Researcher: The target is the flagellar protein FliT from Nitrincola, and the site is a mostly helical surface of hydrophobic side chains bordered by polar ones. The binder is a nanobody.

Target sequence: MTLMSLAEKLSDLTRQALSYTDARDWAALELLQNEREKLLLQLRDHISERPVQSEQESLRLAEILNQIKDADQGMSQRIERLKAELLDENHDLKKGQRMQKAYKPLG

Starting nanobody: QVQLQESGGGLVQPGGSLRLSCIASGRVSILNLIGWFRQVPGKERTFVSGIYTVGDIPYYVNSVKGRFTISRDRAKNTVYLQMNSLKPEDTAVYYCAAYEVKLSTWYWGQGTQVTVSS

A model of the two together, with the target as the first chain:
Amino acid sequence: MTLMSLAEKLSDLTRQALSYTDARDWAALELLQNEREKLLLQLRDHISERPVQSEQESLRLAEILNQIKDADQGMSQRIERLKAELLDENHDLKKGQRMQKAYKPLG
Amino acid sequence: QVQLQESGGGLVQPGGSLRLSCIASGRVSILNLIGWFRQVPGKERTFVSGIYTVGDIPYYVNSVKGRFTISRDRAKNTVYLQMNSLKPEDTAVYYCAAYEVKLSTWYWGQGTQVTVSS
Repeated sequence: MTLMSLAEKLSDLTRQALSYTDARDWAALELLQNEREKLLLQLRDHISERPVQSEQESLRLAEILNQIKDADQGMSQRIERLKAELLDENHDLKKGQRMQKAYKPLG
Repeated sequence: QVQLQESGGGLVQPGGSLRLSCIASGRVSILNLIGWFRQVPGKERTFVSGIYTVGDIPYYVNSVKGRFTISRDRAKNTVYLQMNSLKPEDTAVYYCAAYEVKLSTWYWGQGTQVTVSS
């Protein structure tokens, strides 16, 4: 399996992760993140088993790893923002429910 | 805007050991690969070993695998190359180098001489 094919797989998983985040499918997102971690371990094993044969290969791997890092950071920020929005929604819902109970106009 | 400074070179006998250090300063968070090249007079600079900063994944060329160990101290922004079982063919100037993917740019240290001779 080539380094570029692994990068393509990780890019595809990143796109799926964004879709699951938008759909708020946290179970699917968790499984997808486990797959991404598994691919990183496969990259580690591949590097450990084979010496890289050229400087160009070394730089390409650095680019792949940076793409993975950037995607993980972007997704983590998106997830934290969405969690904060959901927390605000639940807080506003609870506040609205308390106001409805205390707020009983007779006419 | 990264500066690299090597230390630890010297003269050793075959079979001996040396530990090289590379201190990185400046905008170190932008670096994607930190490692070591070496150059024998009259030849091109060649890669020896490095650490990918994502995952701290070490890498070695075949001629040094098993004899050299690269490691990183994040708190000190320092990368170490432990060189064991040194051979005369390891004699070279060793350069610390760091790569920034965003700008496709290498940053270089000044070099430290390693001489393995009886």

How do they meet?

Modeller: The structures and outcomes here are all predictions, with no binding measurements behind them. Numbering runs sequentially along each chain, without an antibody scheme. The binder's CDR2 lies against target Ile47, Val52, Leu61 and Leu65, while CDR3 covers target Leu59 and Ala62 and CDR1 reaches target Asn66. Each trial mutates the incumbent, the best binder design so far.

Researcher: The first trial makes Val54Thr and Gly55Phe in CDR2. Val54 touches target Leu65 and Lys69, and the Gly55 backbone hydrogen-bonds to target Arg44. What does the pair do to affinity?

Modeller: It raises predicted affinity, and both mutations carry forward. Thr54 keeps the same partners. Phe55 retains the backbone bond and adds packing against target Leu40, Leu65 and Ile68. Covering that hydrophobic patch probably helps, though the two mutations are not separated.

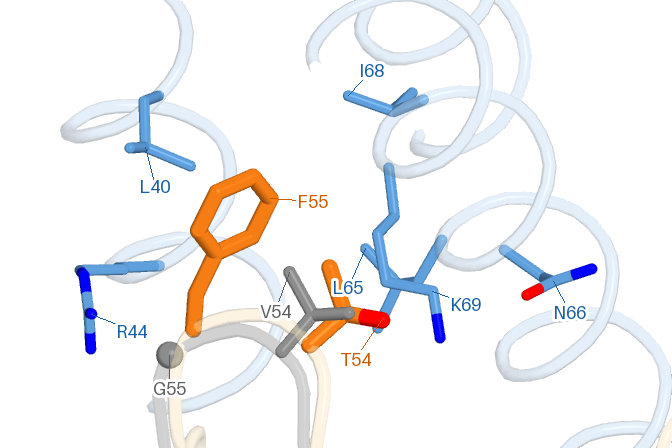
Gly55Phe and Val54Thr near target Leu40, Arg44, Leu65 and Ile68, with old side chains gray, new ones orange and target residues blue. Dashes in these pictures mark polar contacts in a single prediction; only those that persist from model to model count as bonds in the text.

Researcher: Say we engineer in Ile30Val, at a CDR1 position with no steady contact, and Phe55Gly, taking the ring off that patch. Gain, loss or no real change?

Modeller: A predicted loss. Neither new residue holds a target contact, and the nanobody sits differently. The missing ring is the likelier cause, since Ile30 has no lasting contact to lose.

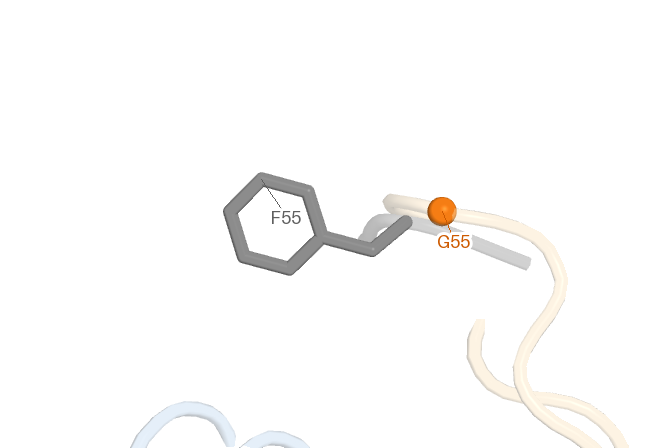
Phe55Gly, with the old binder laid onto the new pose.

Researcher: Phe55 sits on its patch, while in CDR3 Tyr99 touches target Leu59 and Val101 touches target Ala62 and Glu63. Is combining Phe55Tyr, Tyr99Phe and Val101Ser deleterious?

Modeller: Yes, severely so in the prediction. No reliable pose emerges, so there are no new contacts to read. Hydroxyl groups at binder positions 55 and 101 may be costly to bury against nonpolar surface.

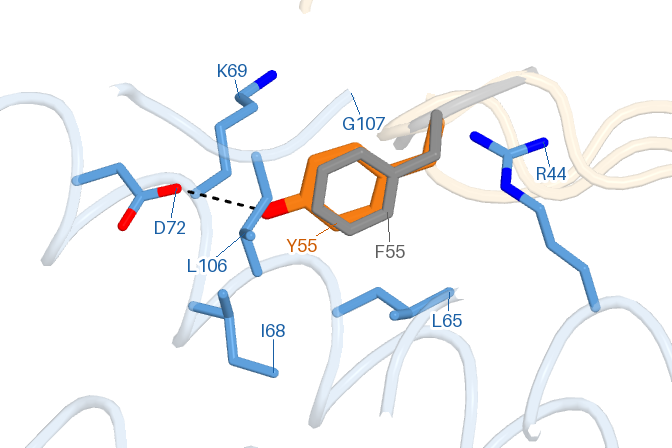
Phe55Tyr near target Arg44, Leu65, Ile68 and Asp72.

Researcher: Binder Pro58 only grazes target Ile47, and Tyr99 rests on target Leu59. Does a variant with Pro58Ser and Tyr99Trp hold on as well as the incumbent?

Modeller: Yes, it is predicted to hold even better, and it becomes the incumbent. Both new residues keep the old partners. Phe55 also reaches target Leu106, while binder Asn62 leaves target Pro51. The larger indole may cover Leu59 better, or serine may relax CDR2.

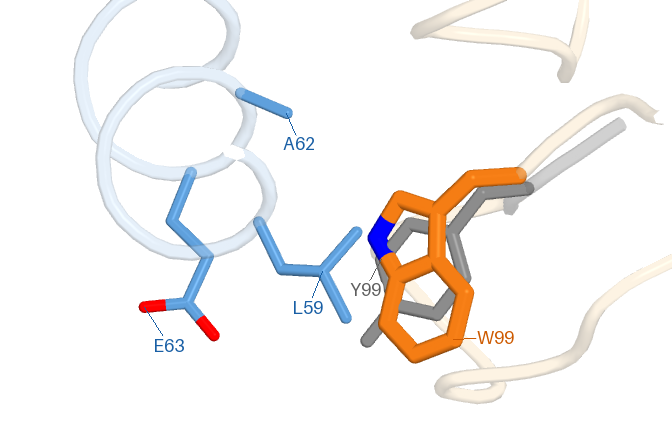
Tyr99Trp beside target Leu59, Ala62 and Glu63.

Researcher: Phe55 now touches target Leu106 and Gly107 as well as its patch, and binder Ser58 brushes target Ile47. Gain, loss or no change from Phe55Gly with Ser58Ala?

Modeller: A large predicted loss, with no dependable placement of the nanobody. Glycine offers nothing to replace the ring's packing, which seems a bigger disturbance than removing a peripheral hydroxyl.

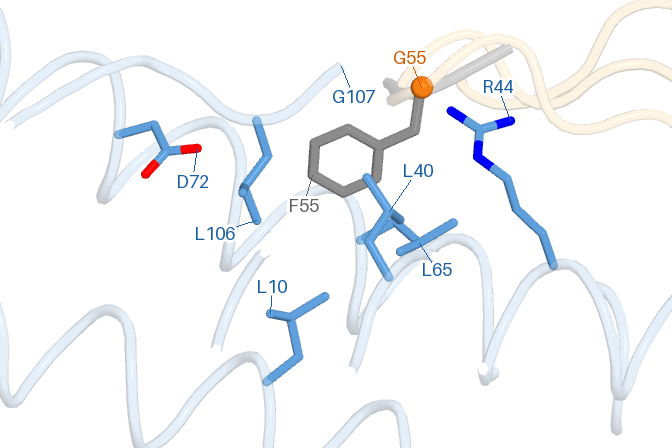
Phe55Gly, with the variant laid onto the earlier pose near target Leu40, Arg44 and Leu65.

Researcher: Thr54 touches target Leu65, Phe55 covers its patch and Trp99 meets target Leu59. What do Thr54Arg, Phe55His and Trp99Tyr do to affinity?

Modeller: They sharply reduce predicted affinity, and the pose becomes uncertain. Arginine could be repelled by nearby target Lys69, histidine is more polar than phenylalanine, and tyrosine is smaller than tryptophan. Any of these might contribute.

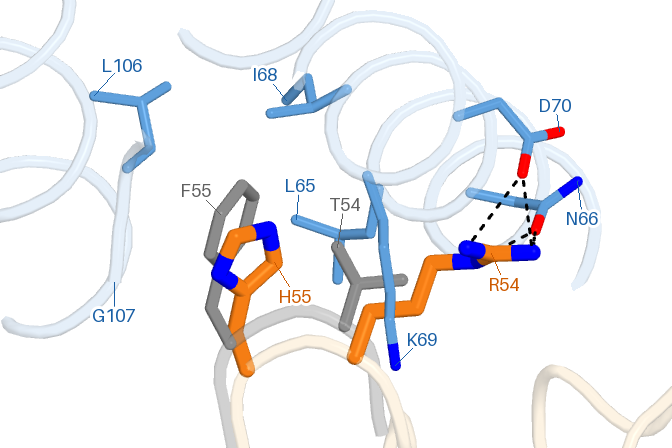
Phe55His and Thr54Arg near target Leu65, Ile68 and Lys69.

Researcher: Binder Tyr52, in CDR2, hydrogen-bonds to the backbone of target Ser58 and lies against target Leu61, Ala62 and Leu65. Say we introduce Tyr52Met, with Phe55Gln at the patch and Trp99Ile over target Leu59. Gain, loss or no real change?

Modeller: A large computed loss, leaving no trustworthy structure. Replacing these aromatic rings together plausibly removes too much broad packing surface, but their shares cannot be assigned.

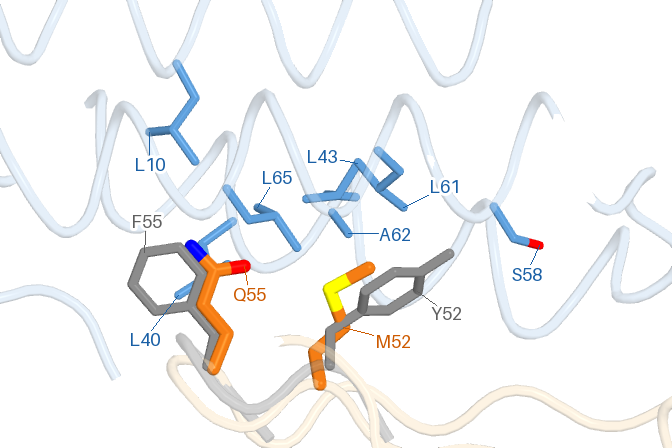
Tyr52Met and Phe55Gln, with the variant laid onto the earlier pose near target Leu40, Ser58, Leu61 and Leu65.

Researcher: Binder Asp56 skims target Arg44, Ile57 presses on target Arg44 and Ile47, and Trp99 covers target Leu59. Are Asp56Pro, Ile57Val and Trp99Phe deleterious together?

Modeller: Yes, they are predicted to be strongly deleterious. The nanobody cannot be placed reliably. Proline may distort the CDR2 turn next to Phe55, while the other mutations shrink side chains that contact the target.

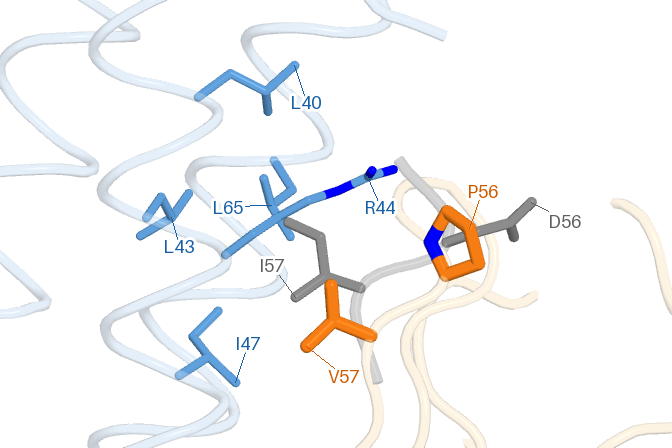
Ile57Val and Asp56Pro near target Leu43, Arg44 and Ile47.

Researcher: With Thr54 against target Leu65 and Asp56 just reaching target Arg44, does the variant with Thr54Gly and Asp56Glu hold on as well?

Modeller: No, it is expected to hold far less well. The Gly54 backbone hydrogen-bonds to target Lys69, and Glu56 has no steady partner. Binder Phe37 and Tyr59 pick up target Glu55 and Ser58, respectively, while Val101 loses target Ala62. Lost packing and a floppier loop may outweigh the additions.

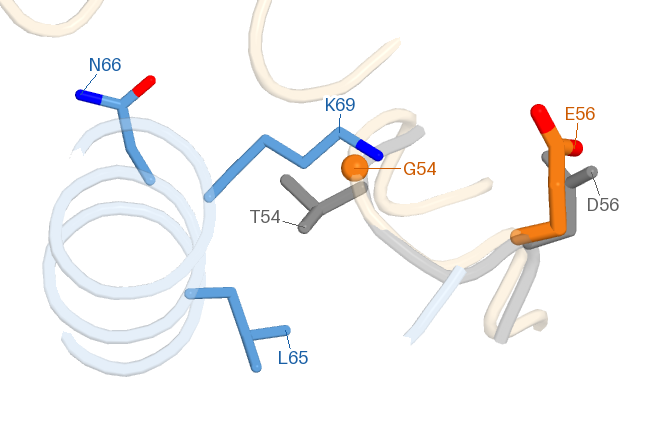
Thr54Gly and Asp56Glu, with target Leu65, Asn66 and Lys69.

Researcher: Tyr52 lies along the target helix from Ser58 to Leu65, Phe55 is on its patch, and Trp99 is on target Leu59. Gain, loss or no change from Tyr52Asp, Phe55Gly and Trp99Tyr?

Modeller: A large modelled loss, without a settled pose. Stripping two rings from CDR2 and putting a charge beside target Leu61 and Leu65 probably suits this nonpolar surface poorly.

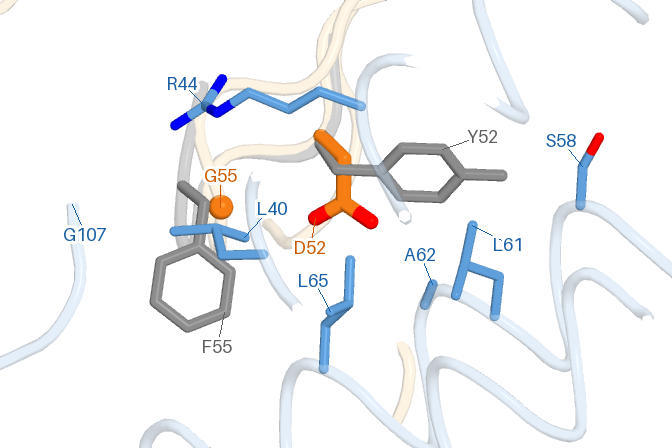
Tyr52Asp and Phe55Gly, with the variant laid onto the earlier pose near target Leu40, Ser58, Leu61 and Leu65.

Researcher: In CDR1, Val28 has no steady contact and Asn32 hydrogen-bonds to target Asn66. Ile57 lies on target Arg44 and Ile47. What do Val28Thr, Asn32Asp and Ile57Leu do to affinity?

Modeller: They raise predicted affinity, and all three join the incumbent. Thr28 stays uninvolved. Asp32 keeps the hydrogen bond and adds a salt bridge to target Lys69, while Leu57 extends its packing to target Leu43 and Leu65. Elsewhere, binder Tyr52 reaches target Ile47, binder Lys65 bonds to the backbone of target Glu49, and binder Lys102 pairs with target Asp70. Charge matching and a closer hydrophobic fit may both contribute.

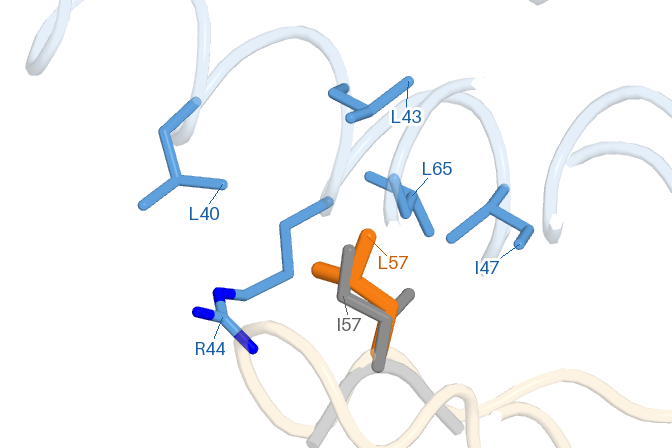
Ile57Leu near target Leu43, Arg44, Ile47 and Leu65.

Researcher: Asp32 pairs with target Lys69. Binder Tyr52 and Tyr59 both touch target Ile47 and hydrogen-bond to target Ser58. Say we make Asp32Gln, Tyr52Val and Tyr59Thr. Gain, loss or no real change?

Modeller: A large predicted loss, and the pose is too doubtful to interpret. Glutamine cannot form the salt bridge, and the short replacements probably cannot span the surface the tyrosines cover.

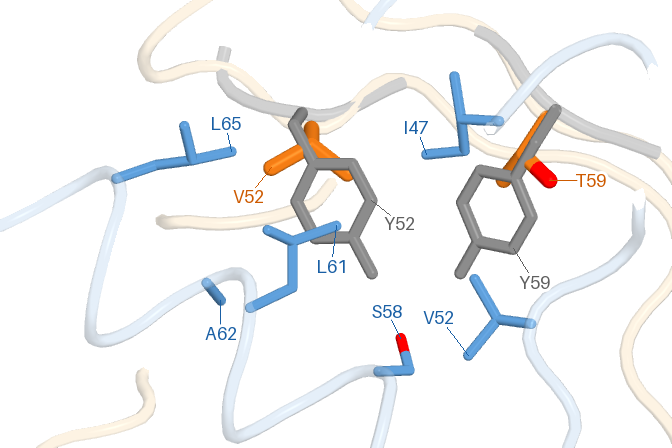
Tyr52Val and Tyr59Thr, with the variant laid onto the earlier pose near target Ile47, Val52, Ser58 and Leu61.

Researcher: Phe55 covers target Leu40, Leu65 and Ile68, and Leu57 nestles among target Leu43, Arg44, Ile47 and Leu65. Is Phe55Gly with Leu57Ile deleterious?

Modeller: Yes, heavily so by prediction. The nanobody adopts another pose, in which Gly55 has no lasting contact and Ile57 meets target Pro51. As with the earlier losses of the ring, this suggests that Phe55 helps anchor CDR2.

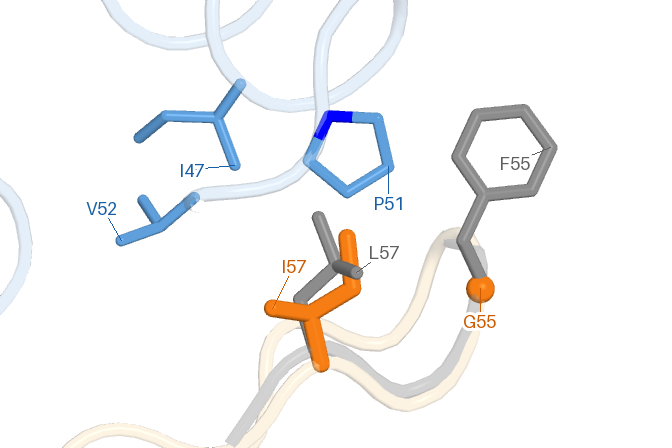
Leu57Ile and Phe55Gly, with the old binder laid onto the new pose near target Ile47, Pro51 and Val52.

Researcher: Neither Ile34 in CDR1 nor Ser104 in CDR3 touches the target consistently. Does the variant with Ile34Leu and Ser104Arg still hold on as well?

Modeller: Yes, it is predicted to hold about as well, so the incumbent stays. Neither new side chain engages the target, which probably explains why even an added charge is tolerated.

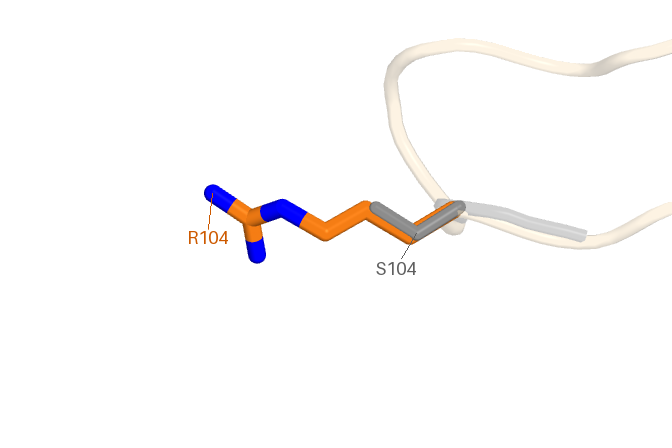
Ser104Arg, with no target residue close enough to be drawn.

Researcher: Binder Tyr59 rests on target Ile47 and Val52 and bonds to target Ser58, while Trp99 covers target Leu59. Gain, loss or no change from Tyr59Trp and Trp99Gln?

Modeller: A large computed loss, with no credible placement. Tryptophan lacks the tyrosine hydroxyl and may crowd its neighbours, while glutamine is likely a poor cover for a leucine.

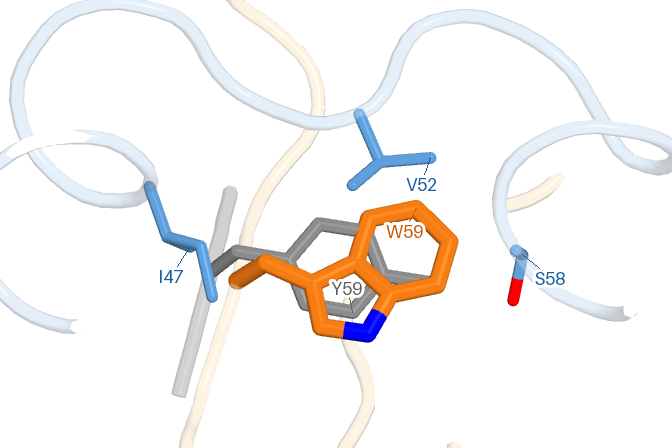
Tyr59Trp near target Ile47, Val52 and Ser58.

Researcher: Ser29 in CDR1 grazes target Lys69, and Leu57 sits among target Leu43, Arg44, Ile47 and Leu65. What do Ser29Gly and Leu57Trp do to affinity?

Modeller: They reduce predicted affinity. Gly29 has no steady partner. Trp57 keeps the leucine's contacts and adds target Leu40, but Tyr52 loses target Ile47, and Phe55 loses both target Ile68 and its backbone bond to target Arg44. The bulky ring seems to push its neighbours out of place.

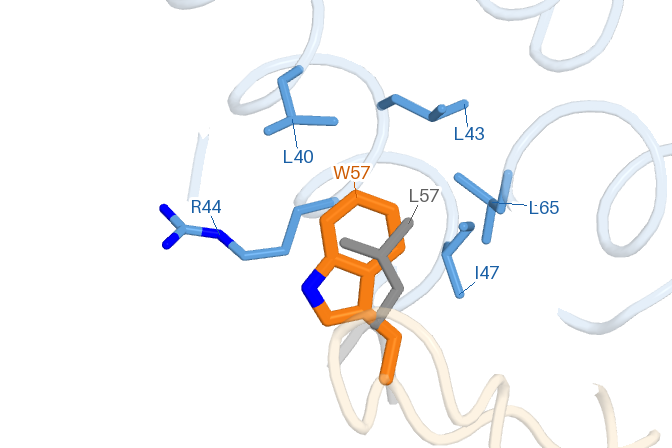
Leu57Trp near target Leu40, Leu43, Arg44, Ile47 and Leu65.

Researcher: Thr54 touches target Leu65, and Trp99 touches target Leu59. Say we restore the starting residues with Thr54Val and Trp99Tyr. Gain, loss or no real change?

Modeller: A predicted loss. Val54 touches target Leu65 and Lys69, and Tyr99 still meets target Leu59, so the contacts alone do not explain it. A preference for the larger ring at binder position 99 would fit the earlier gain, but neither trial isolates it.

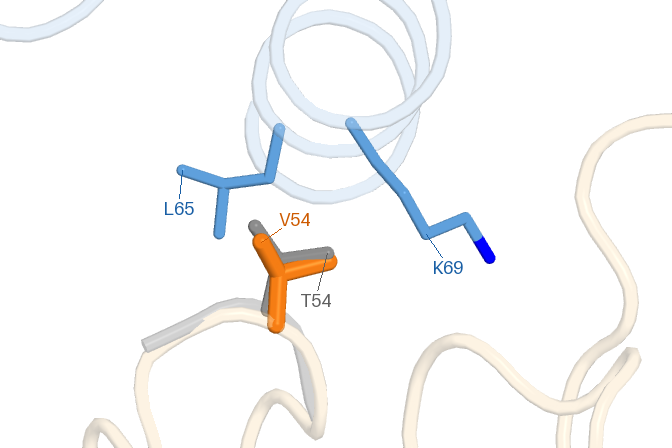
Thr54Val beside target Leu65 and Lys69.

Researcher: With Thr54 on target Leu65, and Tyr59 meeting target Ile47, Val52 and Ser58, are Thr54Phe and Tyr59Ile deleterious?

Modeller: Yes, they are expected to weaken binding. Phe54 trades target Leu65 for target Lys69 and Gly107, and Ile59 touches target Val52 and Ser58 without the hydrogen bond. Binder Phe37 and Trp106 gain target Glu55, and binder Tyr60 gains a backbone bond to target Val52. However, Tyr52 loses target Ile47, Leu57 loses target Leu65, and binder Lys65 loses target Glu49. The new contacts apparently do not repay the loosened central packing.

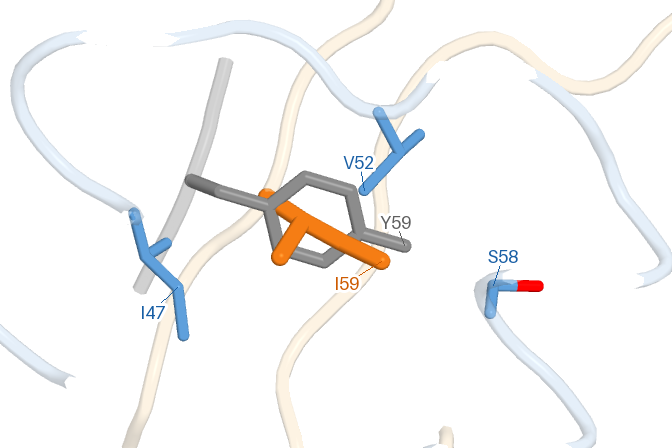
Tyr59Ile near target Ile47, Val52 and Ser58.

Researcher: Which design is best overall?

Modeller: The incumbent carrying Val28Thr, Asn32Asp, Val54Thr, Gly55Phe, Ile57Leu, Pro58Ser and Tyr99Trp. It is predicted to be far better than the start, with a confidently modelled interface.

Final nanobody: QVQLQESGGGLVQPGGSLRLSCIASGRTSILDLIGWFRQVPGKERTFVSGIYTTFDLSYYVNSVKGRFTISRDRAKNTVYLQMNSLKPEDTAVYYCAAWEVKLSTWYWGQGTQVTVSS

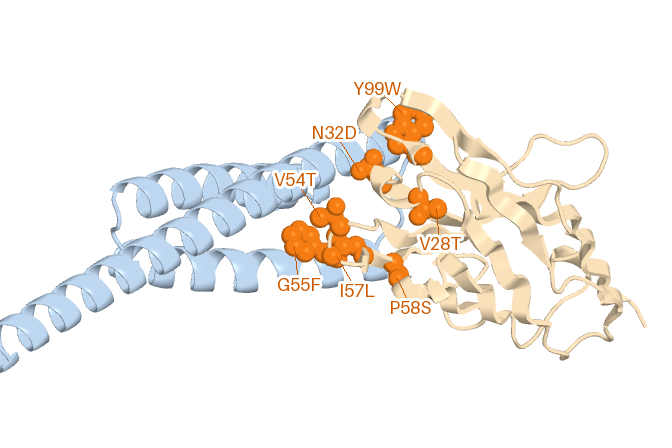
The whole final complex, with the target pale blue, the binder pale orange and side chains that differ from the start as orange spheres.

Researcher: What does this target want from a binder?

Modeller: The predictions favor a well-fitted hydrophobic CDR2. That means phenylalanine at binder position 55 over target Leu40, Leu65 and Ile68, leucine at 57 against target Leu43 and Ile47, and tyrosines at 52 and 59 that both pack and hydrogen-bond to target Ser58. A compact Thr54 rests on target Leu65, and the backbones of binder Phe55 and Asp56 bond to target Arg44.

In CDR3, they favor Trp99 and Trp106 over target Leu59, with Val101 on target Ala62. Around the edge they favor matched charges, binder Asp32 with target Lys69 and binder Lys102 with target Asp70.

They disfavor glycine or more polar residues at binder position 55, replacing either tyrosine, excess bulk at 54 or 57, smaller residues at 99, and glycine at 54 or proline at 56. Every trial combines mutations, so these preferences for individual positions remain inferences.